# Minibinder substitutions against a Miltoncostaea reductase

The target was a nitroreductase/quinone reductase family protein from Miltoncostaea.

Target sequence: MGMDFTGWNRAVIEEFRANGGHVEEFATRPLVILHSVGAKSGKERLNPLMHLKEDGAIVVFASRAGEDAHPDWYYNVKANPEVEVELGDRTVRGRAEEVTGDERDRIWEEMKTKYPQFAEYEAATSRVIPVVRIHLQG

Starting minibinder: QPVPGETEAEYEERLMRRMRRRLRAFIEANFGRRNPALARAKIRAIERMNLPQLLRMFQLLLDHADEDDDR

The two are predicted to dock like this:
């Protein structure tokens, strides 16, 4: 029997959808669900992600819990930046844009201040964790 | 969410028990028949984890569930 990760995400997504975006393990670090298109497969992919809110946007972080490779969703949104985001009470269209330079660094410091676990992720890898803004169109 | 009368420490302990339950179920489903010794070792490891370590494991599993796709 191979590993079945789909049951893990499915349970989190079901809880999210059933409870207006609330997932108990993430009560103090709310999630969104990013919908992206697989860069080669063309299949829809769903990723529950921690985020920061901005006026008209959200910001997500390609941390992969400090592993040395970028998560697949990062590559997917780079190839196909038109996405959807479940906010808990609604699903909105969005457009993904990688944030770079001084602006990336400022937002990254904000994330680490608010959620210190992201400092641990940064320390666990030499990879520069990408920061992705999703401009919401709803 | 905390319930009425629950201290922050009590809430964190209840949350950790919930996380460990979900992680044990995942470990059993994926390793229990195939490699029971590895499953037992992984279960012992999560029993020793603190809250940040358990949250990291949750995030790893969420991220890895995406990896059945192409880039």
């Amino acid at each position: 029997m191979g590993m079945d990760f789909t049951g893990w995400n499915r349970a989190v997504i079901e809880e999210f959808r059933a409870n207006g975006g609330h997932v108990e393990e993430f009560a103090t670090r709310p999630l969104v669900i990013l919908h992206s298109v697989g860069a080669k497969s063309g299949k829809e992919r769903l990723n529950p992600l921690m985020h920061l809110k901005e006026d008209g946007a959200i910001v997500v972080f390609a941390s992969r819990a400090g592993e040395d490779a970028h998560p697949d969703w990062y590559y997917n949104v780079k190839a196909n930046p038109e996405v959807e985001v479940e906010l808990g009470d609604r699903t909105v269209r969005g457009r993904a844009e990688e944030v770079t330079g001084d602006e990336r660094d400022r937002i990254w410091e904000e994330m680490k201040t608010k959620y210190p676990q992201f400092a641990e992720y940064e320390a666990a890898t030499s990879r520069v964790i990408p920061v992705v803004r999703i401009h919401l169109q709803g | 969410q905390p319930v009425p009368g629950e201290t922050e420490a009590e809430y964190e302990e209840r949350l950790m028990r919930r996380m460990r339950r979900r992680l044990r179920a995942f470990i059993e489903a994926n390793f229990g028949r195939r490699n029971p010794a590895l499953a037992r070792a992984k279960i012992r490891a999560i029993e020793r984890m603190n809250l940040p370590q358990l949250l990291r494991m949750f995030q790893l599993l969420l991220d890895h569930a995406d990896e059945d796709d192409d880039r």

All structures and binding changes here were predicted by a computational model, and none was measured.

## Helices 1 and 3 of the binder

Step 1 was Gln59Val, and in this variant the predicted bond with the target was much stronger than in the starting design. In helix 3, the glutamine had rested on target Ala65, whereas the valine lay against target Met50 and Gln117. Binder Arg56 also moved from target Ala65 to Gln117. A compact, nonpolar side chain probably suited the methionine better than an amide did and let the helix settle differently. This variant became the incumbent.

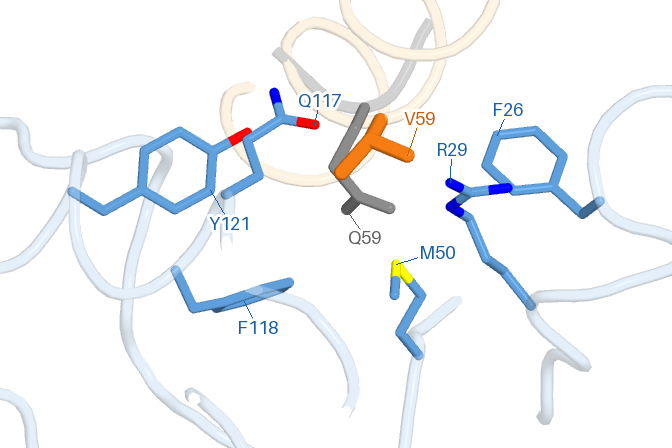
Gln59Val near target Met50 and Gln117, with the old binder laid onto the new pose, the old side chain gray, the new one orange and target residues blue. Here and below, any dashes link polar atoms that lie close in one sampled model; the text goes by what most predictions agree on, which may be fewer bonds.

Step 2 tested Asn30Tyr, in whose presence predicted binding appeared greatly diminished. The helix 1 asparagine had touched target Met3 and hydrogen-bonded to the backbone of target Asp4. Tyrosine kept only the Met3 contact, and binder Arg56 slipped off target Gln117. The short amide seemed to reach a backbone partner that the long phenol could not. The incumbent stayed.

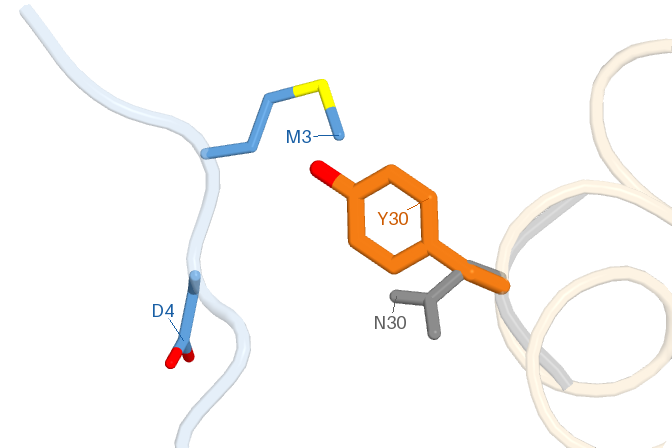
Asn30Tyr beside target Met3 and Asp4, with the old binder laid onto the new pose.

Step 3 introduced Phe26Tyr, which was predicted to make the binder bind much worse. The phenylalanine in helix 1 had nestled against target Met3, Phe5 and Trp8. Tyrosine kept these neighbors and added target Asp4, although binder Asn30 lost touch with Met3. The contacts did not clearly explain the drop, but a hydroxyl may have been costly to bury in so hydrophobic a patch. Phe26 remained in the binder.

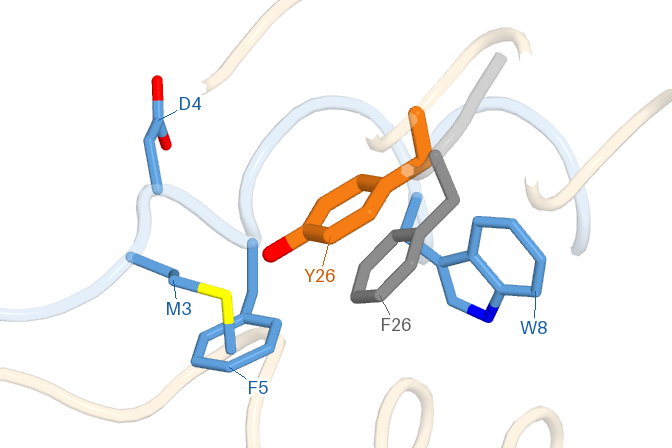
Phe26Tyr among target Met3, Asp4, Phe5 and Trp8.

In step 4, Arg18Tyr sharply destabilized the modelled complex. The helix 1 arginine had formed salt bridges with target Glu15 and Glu25. With tyrosine, the binder could not be placed reliably, so no new contacts could be read. Removing a positive charge from between these carboxylates was the likely cause, and the substitution was dropped.

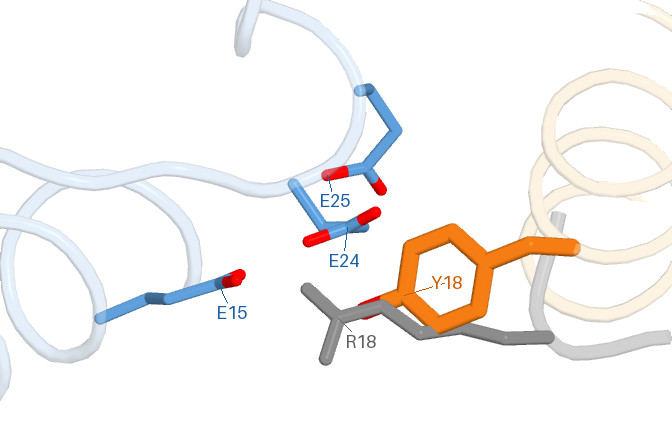
Arg18Tyr with target Glu15, Glu24 and Glu25.

In step 5, the binder with Leu62Ala, Asp63Arg and Ala65Leu was a far weaker predicted hit than the incumbent. Binder Leu62 had lain against target Phe26, Leu31 and Pro48, and binder Ala65 against target Phe5. Binder Asp63 had hydrogen-bonded to target Ser63 and the backbone of target Arg64 and Ala65, an arrangement well suited to a small carboxylate. The variant had no trustworthy pose and was discarded. Lost packing, reversed charge or added bulk could each have been responsible.

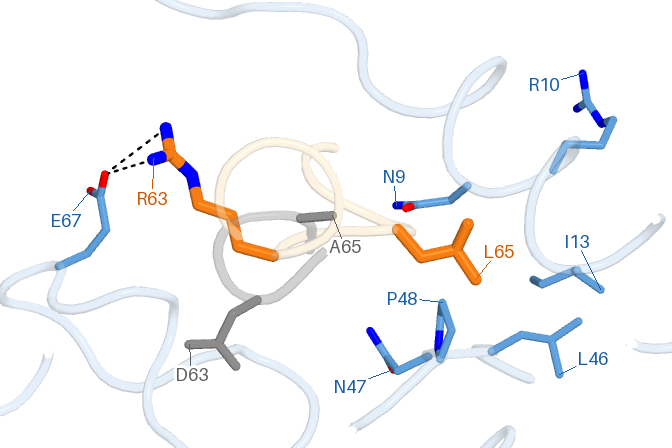
Asp63Arg and Ala65Leu, shown with target residues including Asn9, Asn47, Pro48 and Glu67.

Step 6 was Met19Lys, after which predicted binding was much weaker. The methionine in helix 1 had leaned on target Glu25. Lysine did the same and added a hydrogen bond to that residue's backbone, but formed no salt bridge. Elsewhere, contacts with target Met3, Glu24 and Phe118 were lost. The reason was unclear, though another positive charge near binder Arg18 and Arg22 may have been unwelcome. The methionine was kept.

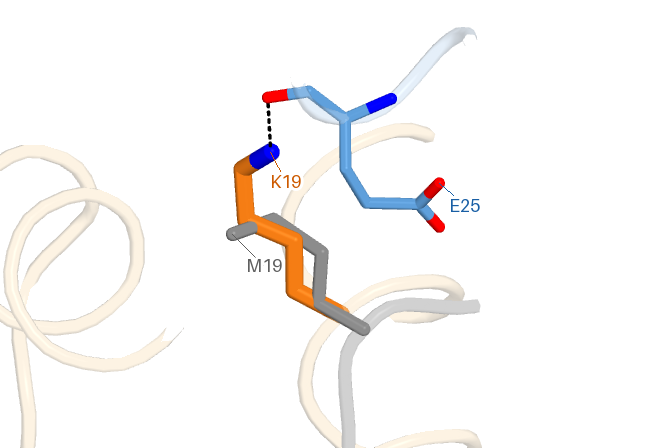
Met19Lys next to target Glu25.

## The end of helix 3 and its surroundings

Step 7 made the Leu62Phe variant, whose computed bond with the target was about as strong as the incumbent's. The ring kept the leucine's contacts with target Phe26, Leu31 and Pro48 and also reached target Trp8 and Val12. Meanwhile, binder Tyr11 let go of target Glu24. The pocket apparently had room for a larger hydrophobic group without rewarding it, so leucine stayed.

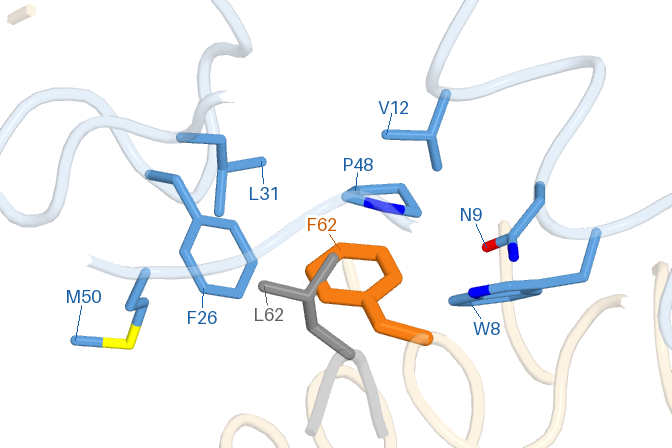
Leu62Phe among target Trp8, Val12, Phe26, Leu31 and Pro48.

Step 8 combined Phe26Tyr, Arg34Lys and Asp66Leu, and in their presence modelled binding appeared severely diminished. The pose shifted, and binder Tyr26 held only target Trp8, losing Met3 and Phe5. Binder Arg34 had merely grazed target Gly2, and the lysine found no lasting partner. Binder residue 66 left target Pro71 and Asp72 for Thr6. Since Phe26Tyr had already fared badly alone, the other substitutions could not be judged. None was retained.

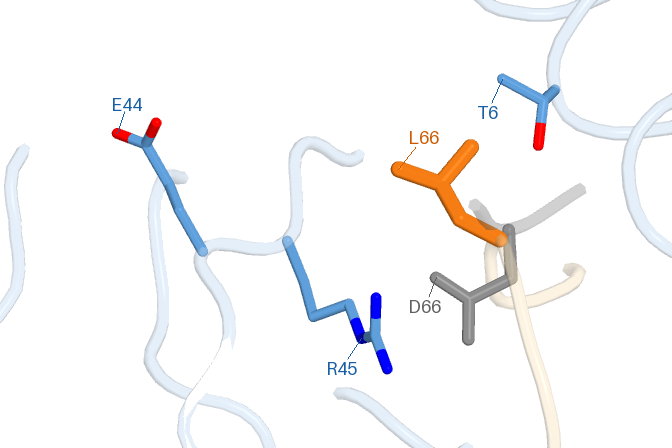
Asp66Leu with target Thr6, Glu44 and Arg45, the old binder laid onto the new pose.

Step 9 tried His64Leu, which was predicted to make the binder bind worse. At the end of helix 3, the histidine had touched target Phe5, Ala65 and Glu67 and hydrogen-bonded to the glutamate. Leucine kept only Phe5. The site seemed to need a polar group for target Glu67 as well as a surface for the aromatic ring. The incumbent was unchanged.

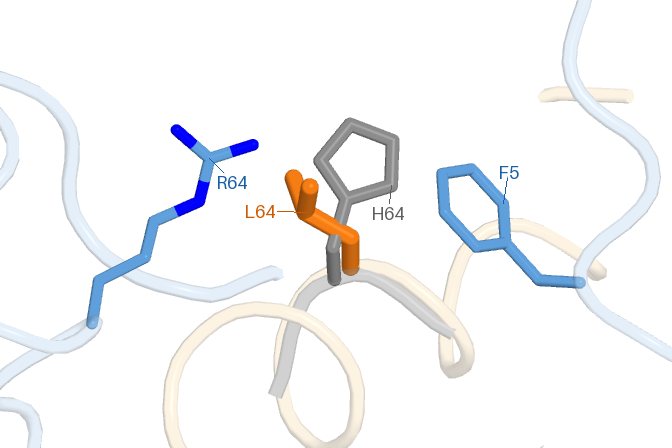
His64Leu near target Phe5 and Arg64, with the old binder laid onto the new pose.

In step 10, Phe58His left the stability of the modelled complex essentially unchanged. Both rings lay against target Trp8, Glu25 and Phe26. This helix 3 site bordered on aromatic and acidic residues alike, which may explain why it tolerated a more polar ring. The histidine was not adopted.

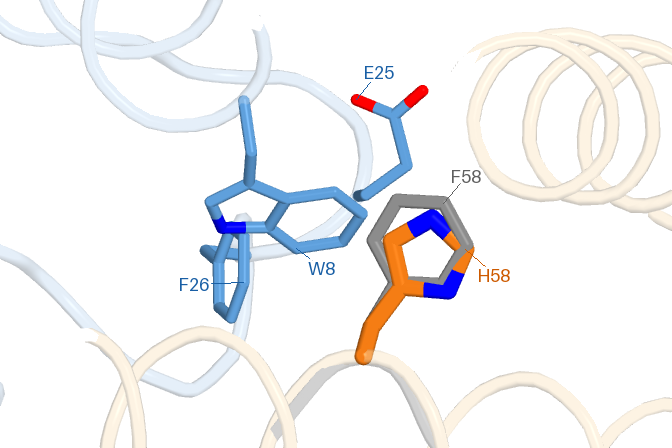
Phe58His against target Trp8, Glu25 and Phe26.

In step 11, the binder with His64Arg was a stronger predicted hit than the incumbent. Arginine preserved the contact with target Phe5 and replaced the hydrogen bond to target Glu67 with a salt bridge. That pairing presumably outweighed the nearby like charge of target Arg64, which itself gained a salt bridge with binder Asp66. As with the leucine result, engaging the glutamate seemed to matter. This design became the incumbent.

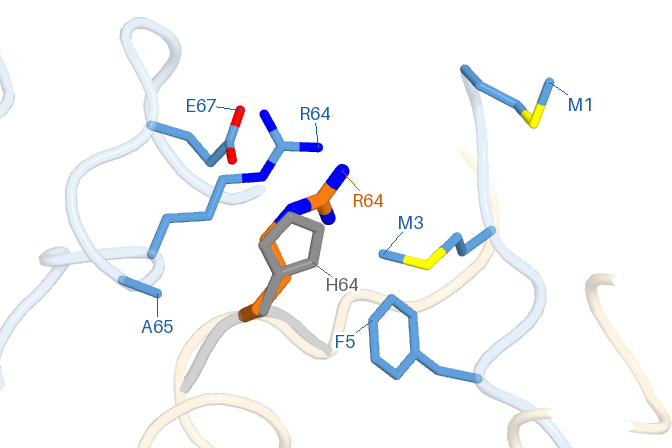
His64Arg with target Phe5, Arg64, Ala65 and Glu67.

## The binder's terminal loops and adjoining helices

Step 12 brought together Arg56Tyr, Phe58Met and Asp70Asn, after which predicted binding was stronger. Binder Tyr56 kept the arginine's contacts with target Gln117, and it packed against and hydrogen-bonded to target Glu120 in place of a salt bridge. Binder Met58 covered the same target residues as the phenylalanine.

In the binder's C-terminal loop, Asp70 had engaged target Gly38, Lys40 and Ser41 and formed a salt bridge with target Arg45. Asn70 instead used its backbone to hydrogen-bond with target Arg45, Asp72 and Asn76. Losing the negative charge may have eased the approach to Asp72, but no substitution could be credited alone. All three passed into the new incumbent.

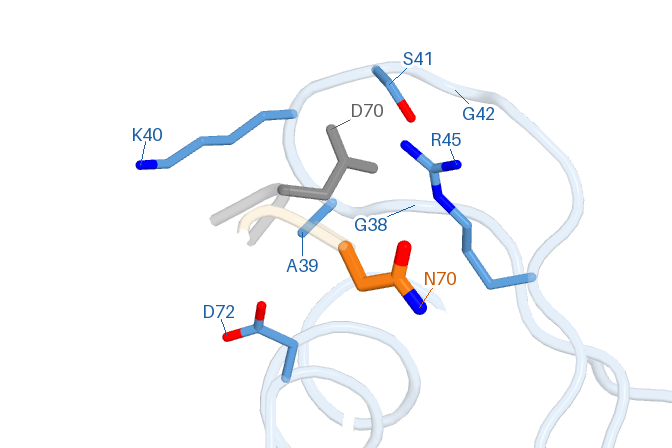
Asp70Asn with target Gly38, Lys40, Ser41, Arg45 and Asp72.

Step 13 was Asp66Glu, and this variant's predicted bond with the target was about as strong as the incumbent's. The loop aspartate had touched target Pro71 and Asp72 and hydrogen-bonded to the latter's backbone. Glutamate kept those contacts and added hydrogen bonds to target Asn47 and the Trp73 backbone, while still lying near the like charge of Asp72. Its extra flexibility may have offset the new bonds. The aspartate stayed.

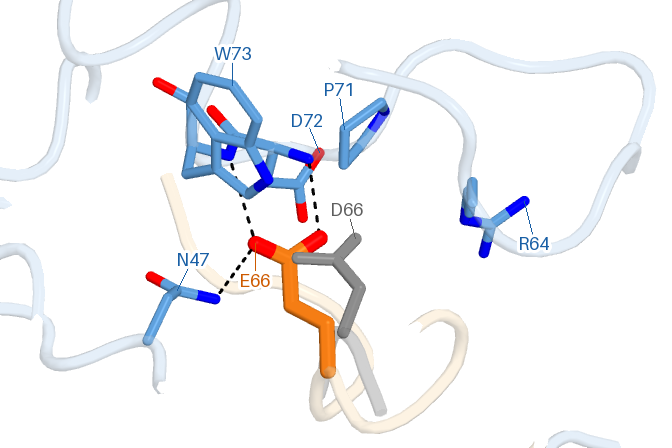
Asp66Glu with target Asn47, Pro71, Asp72 and Trp73.

Step 14 tested Tyr56Lys, in whose presence modelled binding appeared unaffected. Lysine retained the contacts with target Gln117 and traded the tyrosine's packing and hydrogen bond at target Glu120 for a salt bridge. Either long side chain with a polar tip seemed adequate, so the ring was probably not essential. Tyrosine was kept.

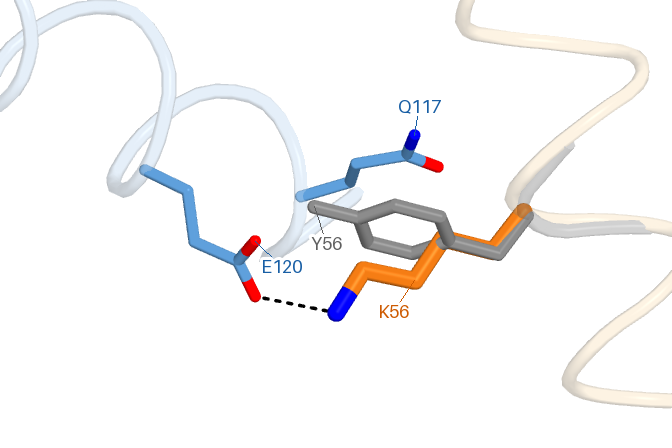
Tyr56Lys beside target Gln117 and Glu120.

Step 15 combined Arg14Lys, Phe26Leu and Asp69Glu, which together were predicted to make the binder bind far worse. Binder Arg14 had paired with target Glu24, binder Phe26 had sat against target Met3, Phe5 and Trp8, and binder Asp69 had only brushed target Arg45 and Asp72. No dependable pose emerged. Loss of the aromatic ring was a plausible cause, given that position's earlier sensitivity, but it was not tested alone. The set was rejected.

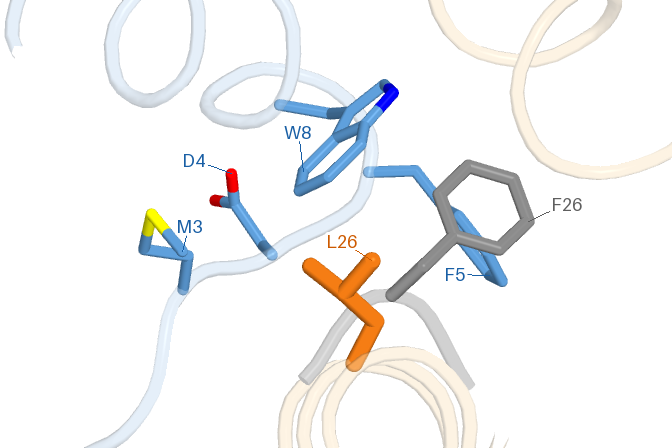
Phe26Leu with target Met3, Asp4, Phe5 and Trp8.

In step 16, Gln1Gly left the predicted complex about as stable as before. The binder's first residue hydrogen-bonded to target Glu24 through its backbone, which glycine did equally well. The side chain therefore seemed dispensable, and the incumbent stood.

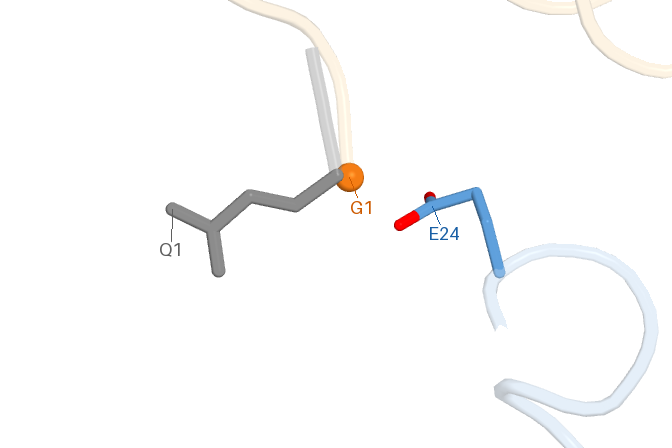
Gln1Gly beside target Glu24.

In step 17, the binder with Ala65Gly was a weaker predicted hit than the incumbent. Just past helix 3, the alanine had touched target Phe5 and made a backbone hydrogen bond to target Asn9. Glycine kept the bond but lost the packing, and it may also have loosened the loop. The alanine was retained.

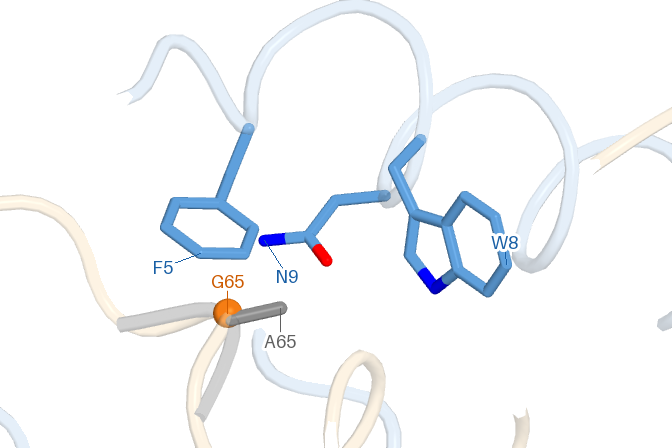
Ala65Gly near target Phe5, Trp8 and Asn9.

## The interface as a whole

The best design was the incumbent from step 12, carrying Arg56Tyr, Phe58Met, Gln59Val, His64Arg and Asp70Asn. It was predicted to bind far better than the starting design, with a confidently modelled interface.

Final sequence: QPVPGETEAEYEERLMRRMRRRLRAFIEANFGRRNPALARAKIRAIERMNLPQLLYMMVLLLDRADEDDNR

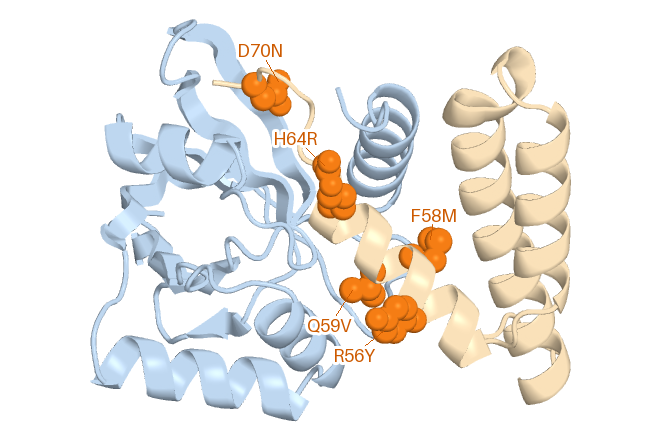
The whole final complex, with the target pale blue, the binder pale orange and the side chains that differ from the start as orange spheres.

The predictions favored hydrophobic cover for target Met3, Phe5 and Trp8, with phenylalanine at binder position 26 and alanine at 65. In helix 3, they favored valine at 59 against target Met50, leucine or phenylalanine at 62, and arginine at 64 to pair with target Glu67. In helix 1, they favored Arg18 facing target Glu15 and Glu25, Met19 beside it, and Asn30 for the backbone of target Asp4. Binder Asp63 was well anchored in the models but was never varied alone, and binder Asn70 gained only as part of a group.

Binder positions 1, 56, 58 and 66 tolerated the alternatives tried singly. The predictions argued against tyrosine at 18, 26 or 30, lysine at 19, leucine at 64 and glycine at 65. Additional contacts alone did not ensure better predicted binding.